# Mutating a nanobody against a cellobiose PTS IIA component

The target was the cellobiose-specific IIA component of a phosphotransferase system (PTS) from Bacillota.

Target sequence: MEDNNQFSEENVKNTMNIILNAGDARDFISKALDDVANSNYDNAKENMKKANEKLVKAHRLQTKKIQEEAEGKPIQYSVLFTHAQDTLMTINTEYNLANHLIKIFEKRDCQCKGDLNEKK

Starting nanobody, numbered sequentially rather than by an antibody scheme: QVQLVESGGGVVQPGRSLRLSCAASGSISSIVLMGWYRQAPGKQRELVASIIIRDGFQNYADSVKGRFTISRDNSKNTMYLQMNSLKPEDTAVYYCYALRMIRIGGEWEEANDYWGQGTQVTVSS

Structure prediction before any mutation:
């Protein structure tokens, strides 16, 4: 009885840990795109590394959670976990798109600088 | 180091409404989720409703969907549970719950549960 209650609260904690790490990744992605807007591509790439570290943690926690839930769970925890999975997948897509945007804008900035230097 | 104080419980007839309040104080900036649990005599404590602070996501037990609404007033650090169309099956002690999680050095290092003292809700003729 008490152990089962304690386990239920621990499932909430583990699920929140996925959501929070994914959210940290989103914050770093947002900072990286701000860096791109200011042509600070080294800072942007550093923030993307930090975002990836957070995504790797969130994915690892998701994998652990899936294995623990194979035995059936209360529906309330399944809904919260579904939200965590949706959040993580959405932010993973944002990460992949941001990486492509960084590459595109860095290449275009480099071409503009090269053109300017060539004129002189 | 979070304190939770519930209020608003009582005895009501079936079909009536109650509004529970939970005032939070202390180290509240680190709260990441708040919610309401309930425990009827001889039963396990069960989640009623929760809200994630970061994104506002609300979760409800199937037994209360459409009847109960969780909400927050950020300016007062107070969470509410509006309980409409109450049934005898809703009779329980209702506990305010908060999950505090601390980031240290960029890592989510600790998680702590906080519980209120509970407030009795009794639905009977």
């Amino acid at each position: 009885m008490e152990d089962n209650n304690q386990f239920s609260e621990e499932n909430v904690k583990n699920t929140m840990n996925i959501i929070l790490n994914a959210g940290d990744a989103r914050d770093f992605i947002s900072k990286a795109l701000d860096d791109v807007a200011n042509s600070n591509y080294d800072n942007a790439k550093e923030n993307m590394k930090k975002a990836n570290e957070k995504l790797v943690k969130a994915h690892r926690l998701q994998t652990k959670k899936i294995q623990e839930e194979a035995e059936g769970k209360p529906i309330q925890y399944s809904v919260l976990f579904t939200h965590a999975q949706d959040t993580l997948m959405t932010i993973n897509t944002e990460y992949n798109l941001a990486n492509h945007l960084i590459k595109i804008f860095e290449k275009r900035d480099c071409q503009c600088k090269g053109d300017l230097n060539e004129k002189k | 180091q979070v304190q939770l104080v519930e209020s608003g419980g009582g005895v009501v007839q079936p079909g009536r409404s109650l509004r529970l309040s939970c005032a939070a104080s202390g180290s509240i900036s680190s709260i990441v989720l708040m919610g309401w649990y309930r425990q009827a005599p001889g039963k396990q404590r069960e989640l009623v409703a929760s809200i994630i602070i970061r994104d506002g996501f609300q979760n409800y037990a199937d037994s209360v969907k459409g009847r109960f609404t969780i909400s927050r007033d950020n300016s007062k650090n107070t969470m509410y549970l509006q309980m409409n169309s109450l049934k005898p099956e809703d009779t329980a002690v209702y506990y305010c719950y908060a999950l505090r999680m601390i980031r240290i050095g960029g890592e989510w290092e600790e998680a702590n549960d906080y519980w209120g003292q509970g407030t009795q809700v009794t639905v009977s003729s």

All structures and effects described here were predicted by computation and judged at the binding interface, not measured.

## 1. I52Y/R54T/D55E/M101S

Computed binding went down sharply with I52Y/R54T/D55E/M101S, so the starting nanobody remained the parent sequence. In its CDR2, I52 had rested against target M16 and L80, R54 had formed salt bridges with target D24 and D27, and D55 had hydrogen-bonded to target H83. In CDR3, M101 had touched target N17 and L20. The mutant could not be placed reliably on the target, and no single mutation could be blamed.

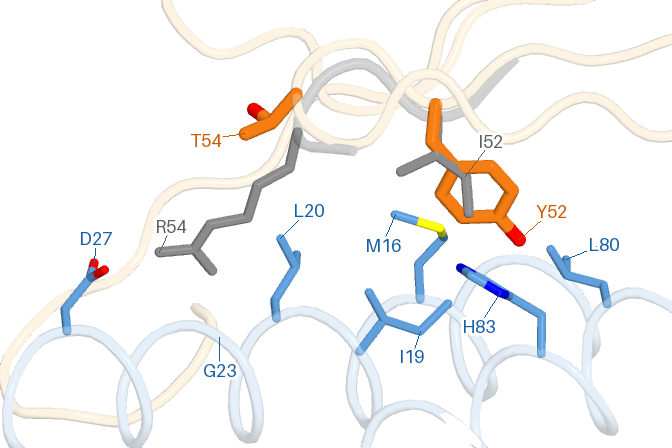
I52Y and R54T overlaid on the parent pose near target M16, I19, L20, G23, D27, L80 and H83, with old side chains gray, new ones orange and target residues blue. Dashes in these pictures mark polar contacts in a single prediction; a bond that most other predictions lack is treated as absent in the text.

## 2. W108F

W108F, in CDR3, was predicted to be neutral and was not kept. Tryptophan had lain against target L20 and D24 and hydrogen-bonded to the latter. Phenylalanine, whose ring has no donor, retained only L20. The pose also shifted, separating binder L33, R45 and L99 from target V12, E9 and K13, respectively. The contacts did not explain why these losses cost so little.

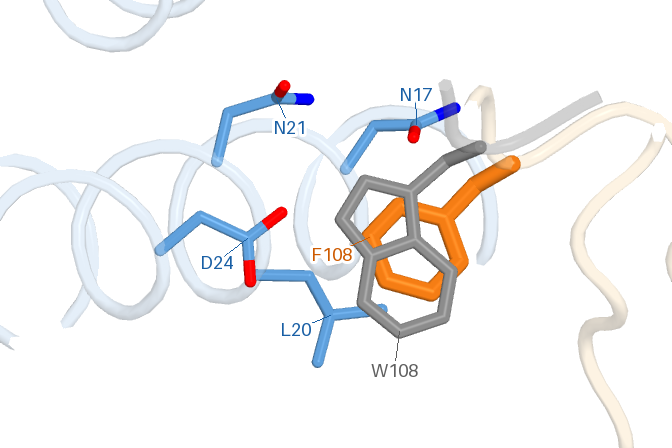
W108F beside target N17, L20, N21 and D24.

## 3. R54D/D55F/L99Y/A111F

The R54D/D55F/L99Y/A111F mutant was far inferior by the score and was discarded. In the parent's CDR3, L99 had contacted target K13 and M16, and A111 had also met K13. Larger rings might have crowded this helix, while binder D54 might have been repelled by target D24 and D27. With no dependable model of the mutant complex, both ideas remained conjecture.

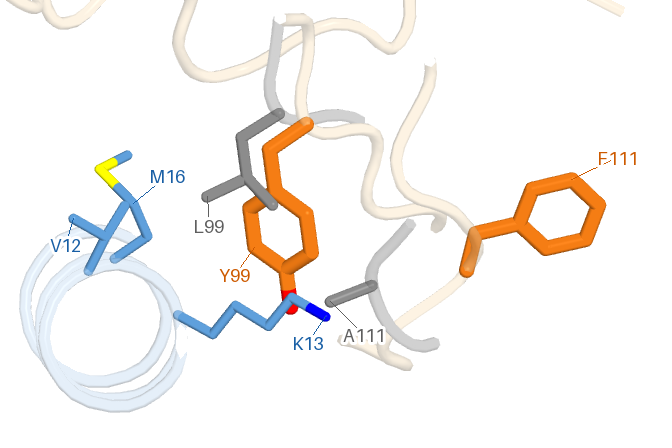
L99Y and A111F with target V12, K13 and M16.

## 4. D113Y

D113Y was expected to enhance affinity and became part of the parent sequence. The CDR3 aspartate had formed a salt bridge with target K13, whereas tyrosine lay across target E9, V12 and K13. The backbone of binder A111 also gained a hydrogen bond to that lysine.

Elsewhere, binder L33, R45 and F57 lost their respective contacts with target V12, E9 and L80. Covering a turn of helix with an aromatic ring apparently outweighed these losses. Such a trade is plausible because lysine and glutamate have hydrocarbon stems on which a ring can rest.

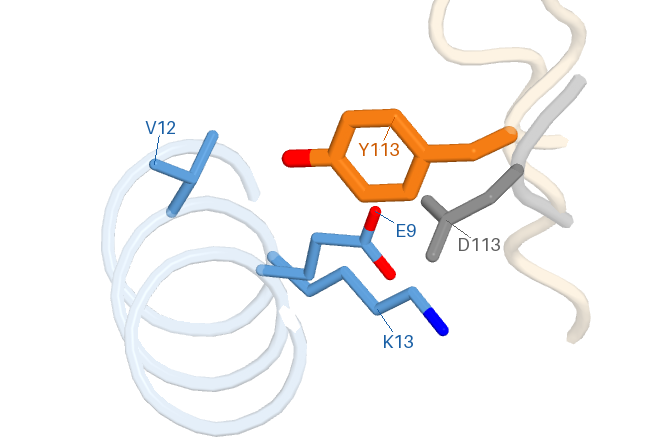
D113Y alongside target E9, V12 and K13.

## 5. I52V

Computed binding hardly moved with I52V, and isoleucine stayed. Valine, shorter by one carbon, still reached target M16 from CDR2 but no longer met target L80, suggesting that the extra reach mattered little.

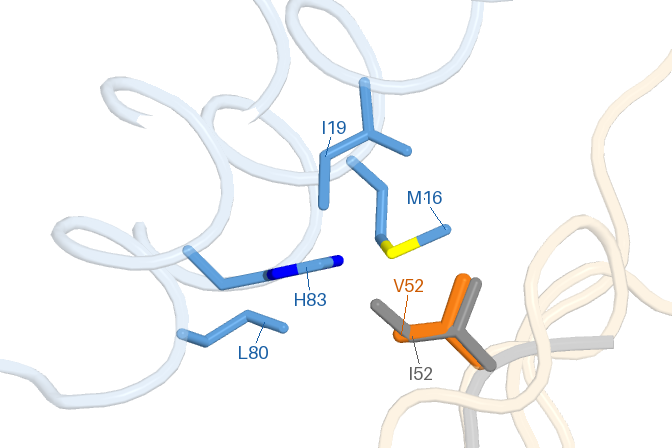
I52V among target M16, I19, L80 and H83.

## 6. I28T/L33Y/M101Y/A111P

Together, I28T/L33Y/M101Y/A111P were predicted to boost binding, and all four were carried forward. In CDR1, L33 had touched only target M16, while Y33 also reached V12 and L80. In CDR3, Y101 preserved methionine's contacts with target N17 and L20 and added a hydrogen bond to the backbone of target K13. Binder P111 stayed against that lysine without alanine's backbone hydrogen bond. Position 28 made no lasting contact in either form.

Other binder residues gained too: I52 met target I19, E107 formed a salt bridge with target K54, and W115 hydrogen-bonded to target E9. The tyrosines' broader contacts offered a plausible explanation, but none of the mutations was tested alone.

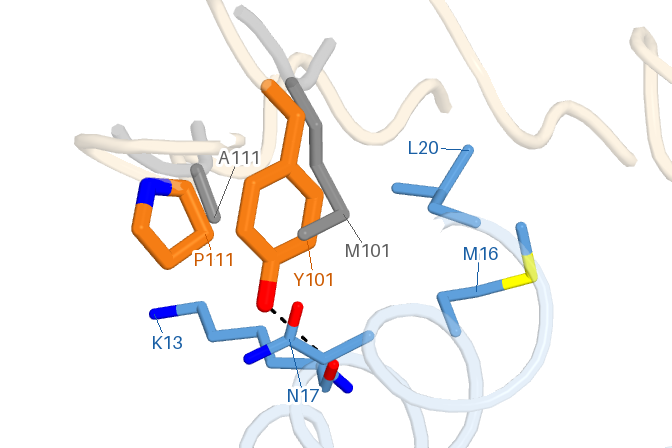
M101Y and A111P next to target K13, M16, N17 and L20.

## 7. I52V

Repeated on the new parent sequence, I52V again made no real difference to the score and was set aside. Isoleucine now touched target M16, I19 and L80, while valine kept only M16. In both backgrounds, a smaller branched hydrophobic residue seemed sufficient.

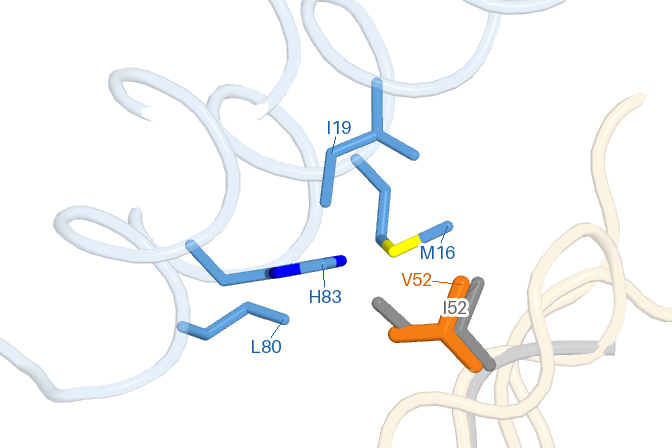
I52V facing target M16, I19, L80 and H83.

## 8. D55Y

D55Y was predicted to be deleterious and was rejected. The CDR2 aspartate's hydrogen bond to target H83 gave way to tyrosine contacts with target I19 and G23. Next door, binder R54 lost its hydrogen bond to the backbone of target G23, and binder L99 exchanged target K13 for V12. The added surface probably failed to repay the lost polar interactions, so an aromatic ring was no universal remedy.

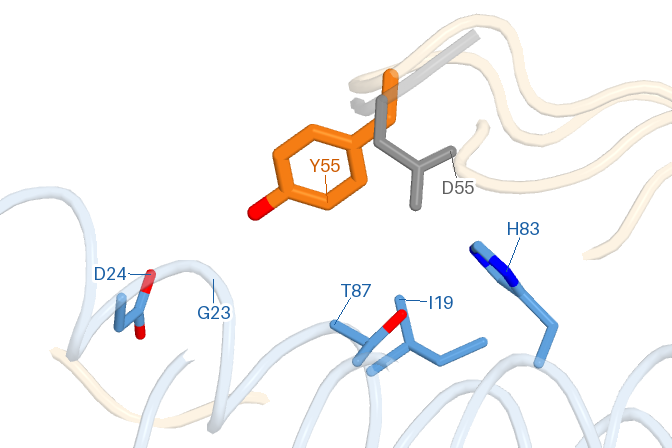
D55Y with target I19, G23, D24, H83 and T87.

## 9. Y33G/R54K/R103G/G106I

Y33G/R54K/R103G/G106I was expected to reduce affinity greatly and was dropped. In the parent, binder Y33 had covered target V12, M16 and L80, R54 and R103 had both paired with target D24, and the G106 backbone had bonded to target K54. Glycines at 33 and 103 removed whole side chains and may have loosened the loops, but no trustworthy pose emerged to show the cause.

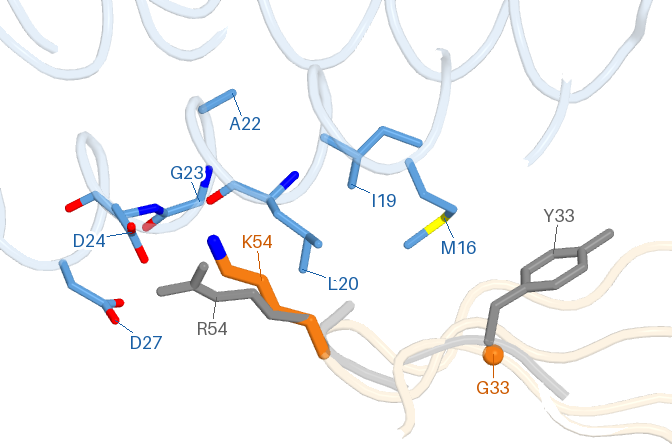
R54K and Y33G superimposed on the parent pose, with target M16, I19, L20, A22, G23, D24 and D27.

## 10. N112D

The score was essentially unchanged by N112D, which was not retained. Neither side chain at this CDR3 position engaged the target consistently. New contacts from binder L99 to target V12 and from binder Y101 to target K13 brought no evident benefit.

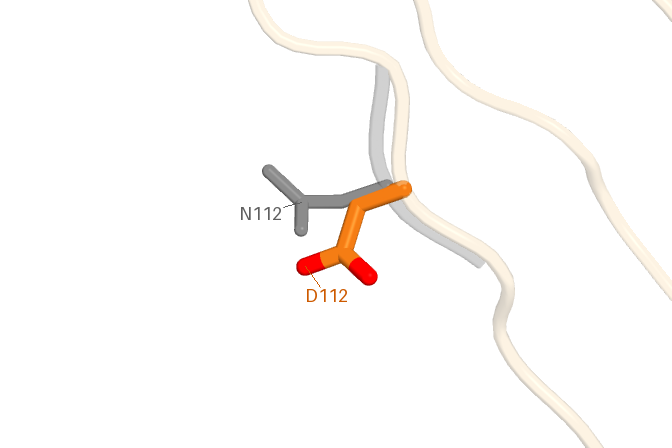
N112D, with no target residue near enough to draw.

## 11. I102D

I102D left computed binding about level, and the parent sequence stood. Although flanked by the binder's contacting residues Y101 and R103, this CDR3 position had no stable target partner before or after. That probably explained its tolerance of a new charge.

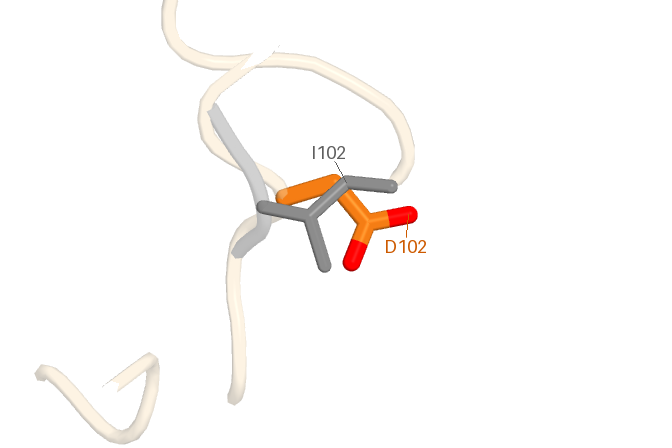
I102D, with no target residue within drawing range.

## 12. M34E

M34E, in CDR1, was likewise predicted to be neutral and was not adopted. Neither residue made persistent contact with the target. This position usually points into a nanobody's core, however, so a charge could carry a folding cost that an interface assessment would miss.

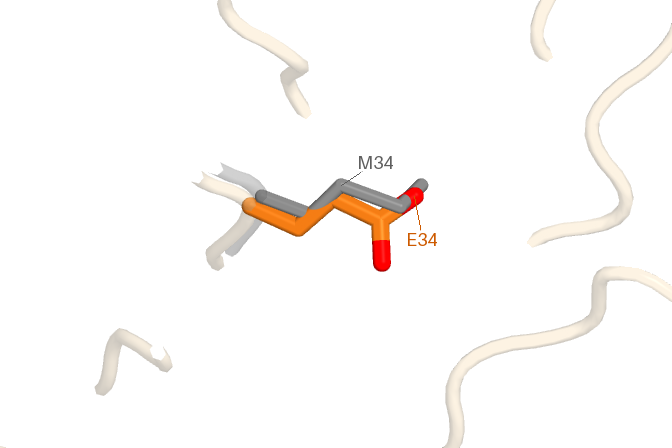
M34E, with no target residue close enough to appear.

## 13. Y33E/Y101Q/W108F/Y113M

With Y33E/Y101Q/W108F/Y113M, computed binding went down steeply, and the parent sequence was kept. The original aromatic residues had together covered the target from E9 to D24, along with L80. The mutant's placement was too uncertain to assign contacts. Because W108F alone had been neutral in an earlier background, losing one or more tyrosines seemed the likelier cause.

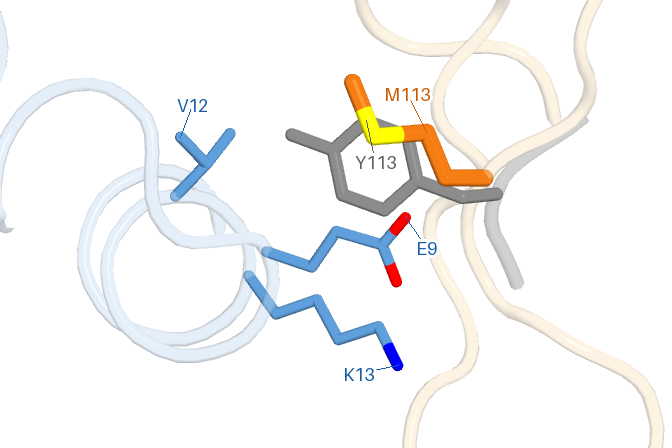
Y113M laid onto the parent pose beside target E9, V12 and K13.

## 14. G106L

G106L was neither superior nor inferior by the score, so glycine remained in CDR3. Leucine preserved the backbone hydrogen bond to target K54 and reached target F28. Meanwhile, binder E107 lost its salt bridge to target K54, and binder Y101 took over from L99 against target K13. The position evidently had room for a side chain, though gains and losses may have cancelled.

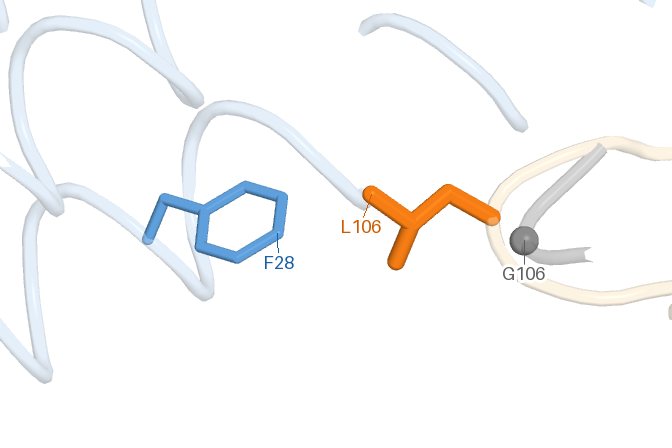
G106L near target F28.

## 15. R54E/D55V/N59R/G106S

R54E/D55V/N59R/G106S was predicted to diminish binding severely and was discarded. Binder E54 put a negative charge near target D24, formerly a salt-bridge partner. Binder V55 touched target T87 instead of bonding to H83, and S106 lacked glycine's backbone bond to target K54. At binder position 59, arginine left target V79 for T82, H83 and a salt bridge with D86.

The pose shifted, taking binder Y33 off target V12 and M16 and binder I52 off M16, although Y101 now reached that methionine. Charge repulsion may have contributed, but its effect could not be separated from the rest.

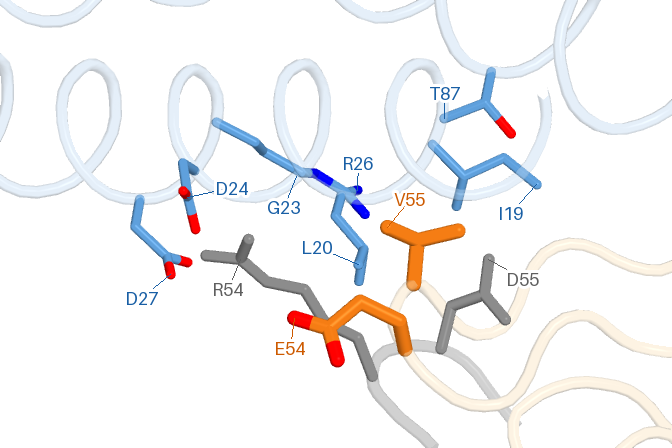
R54E and D55V amid target I19, L20, G23, D24, R26, D27 and T87.

## 16. N59V

No appreciable change in affinity was expected from N59V, and it was not carried forward. The CDR2 asparagine had leaned on target V79, whereas valine met target Q76, apparently an even exchange.

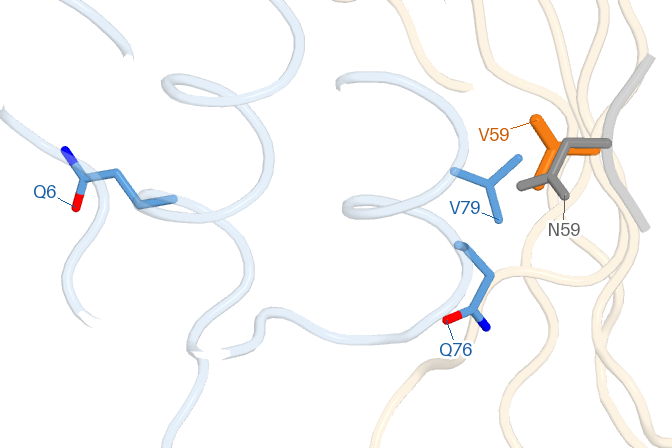
N59V with target Q6, Q76 and V79.

## 17. R54S

R54S was predicted to be neutral, leaving the parent sequence in place. Arginine had formed salt bridges with target D24 and D27 and hydrogen bonds to the target backbone at L20 and G23. Serine maintained none of these. Among other adjustments, binder W108 gained a hydrogen bond to the backbone of target L20, while binder I52 and Y113 lost target I19 and V12, respectively.

The contacts did not account for this tolerance. It did suggest that losing arginine was not enough to explain the earlier combined mutants that changed position 54.

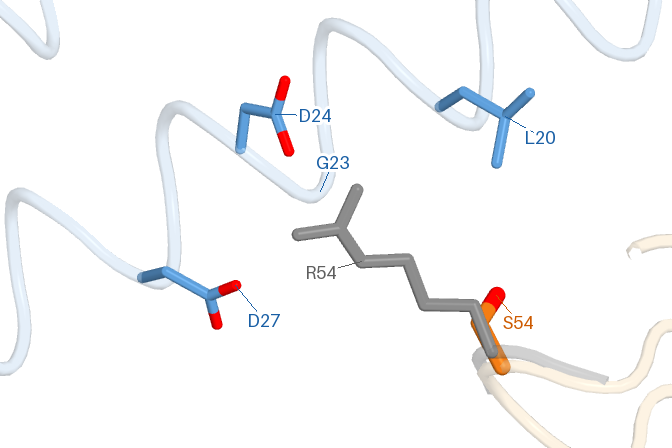
R54S opposite target L20, G23, D24 and D27.

## The resulting design and what this target wants

The best design by the score was mutant 6, which carried I28T/L33Y/M101Y/A111P/D113Y relative to the start and had a confidently predicted interface.

Final sequence: QVQLVESGGGVVQPGRSLRLSCAASGSTSSIVYMGWYRQAPGKQRELVASIIIRDGFQNYADSVKGRFTISRDNSKNTMYLQMNSLKPEDTAVYYCYALRYIRIGGEWEEPNYYWGQGTQVTVSS

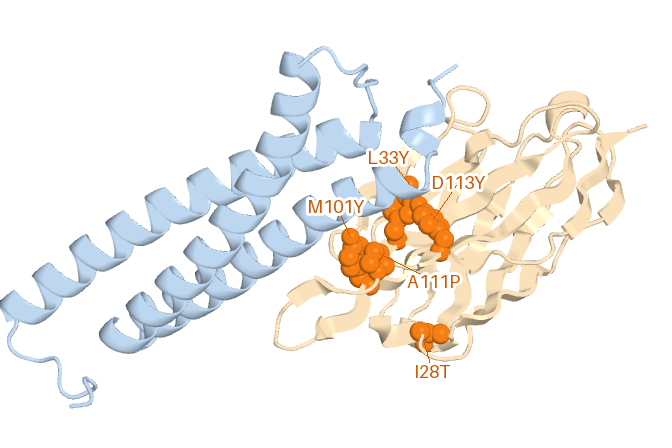
The whole final complex, with the target pale blue, the binder pale orange and side chains that differ from the start as orange spheres.

The predictions favored aromatic and hydrophobic cover along the target helix bearing E9, V12, K13, M16 and L20. Tyrosine at binder position 113 had the clearest support, while tyrosines at 33 and 101 were supported only as part of a group. Binder V32 and L99 added nonpolar contact, position 52 accepted isoleucine or valine, and position 108 accepted tryptophan or phenylalanine in the starting background.

Around this patch, the models preferred a small hydrogen-bonding aspartate over tyrosine at binder position 55, facing target H83. Binder R103 and E107 complemented target D24 and the target lysines K54 and K57, though neither was tested alone. Binder R54 could give way to serine despite its extensive contacts, and single changes at 34, 59, 102, 106 and 112 offered no predicted gain.

The predictions argued against a bulky ring at position 55 and against stripping several interface aromatics at once. More tentatively, they disfavored an acidic residue at binder position 54, beside target D24 and D27.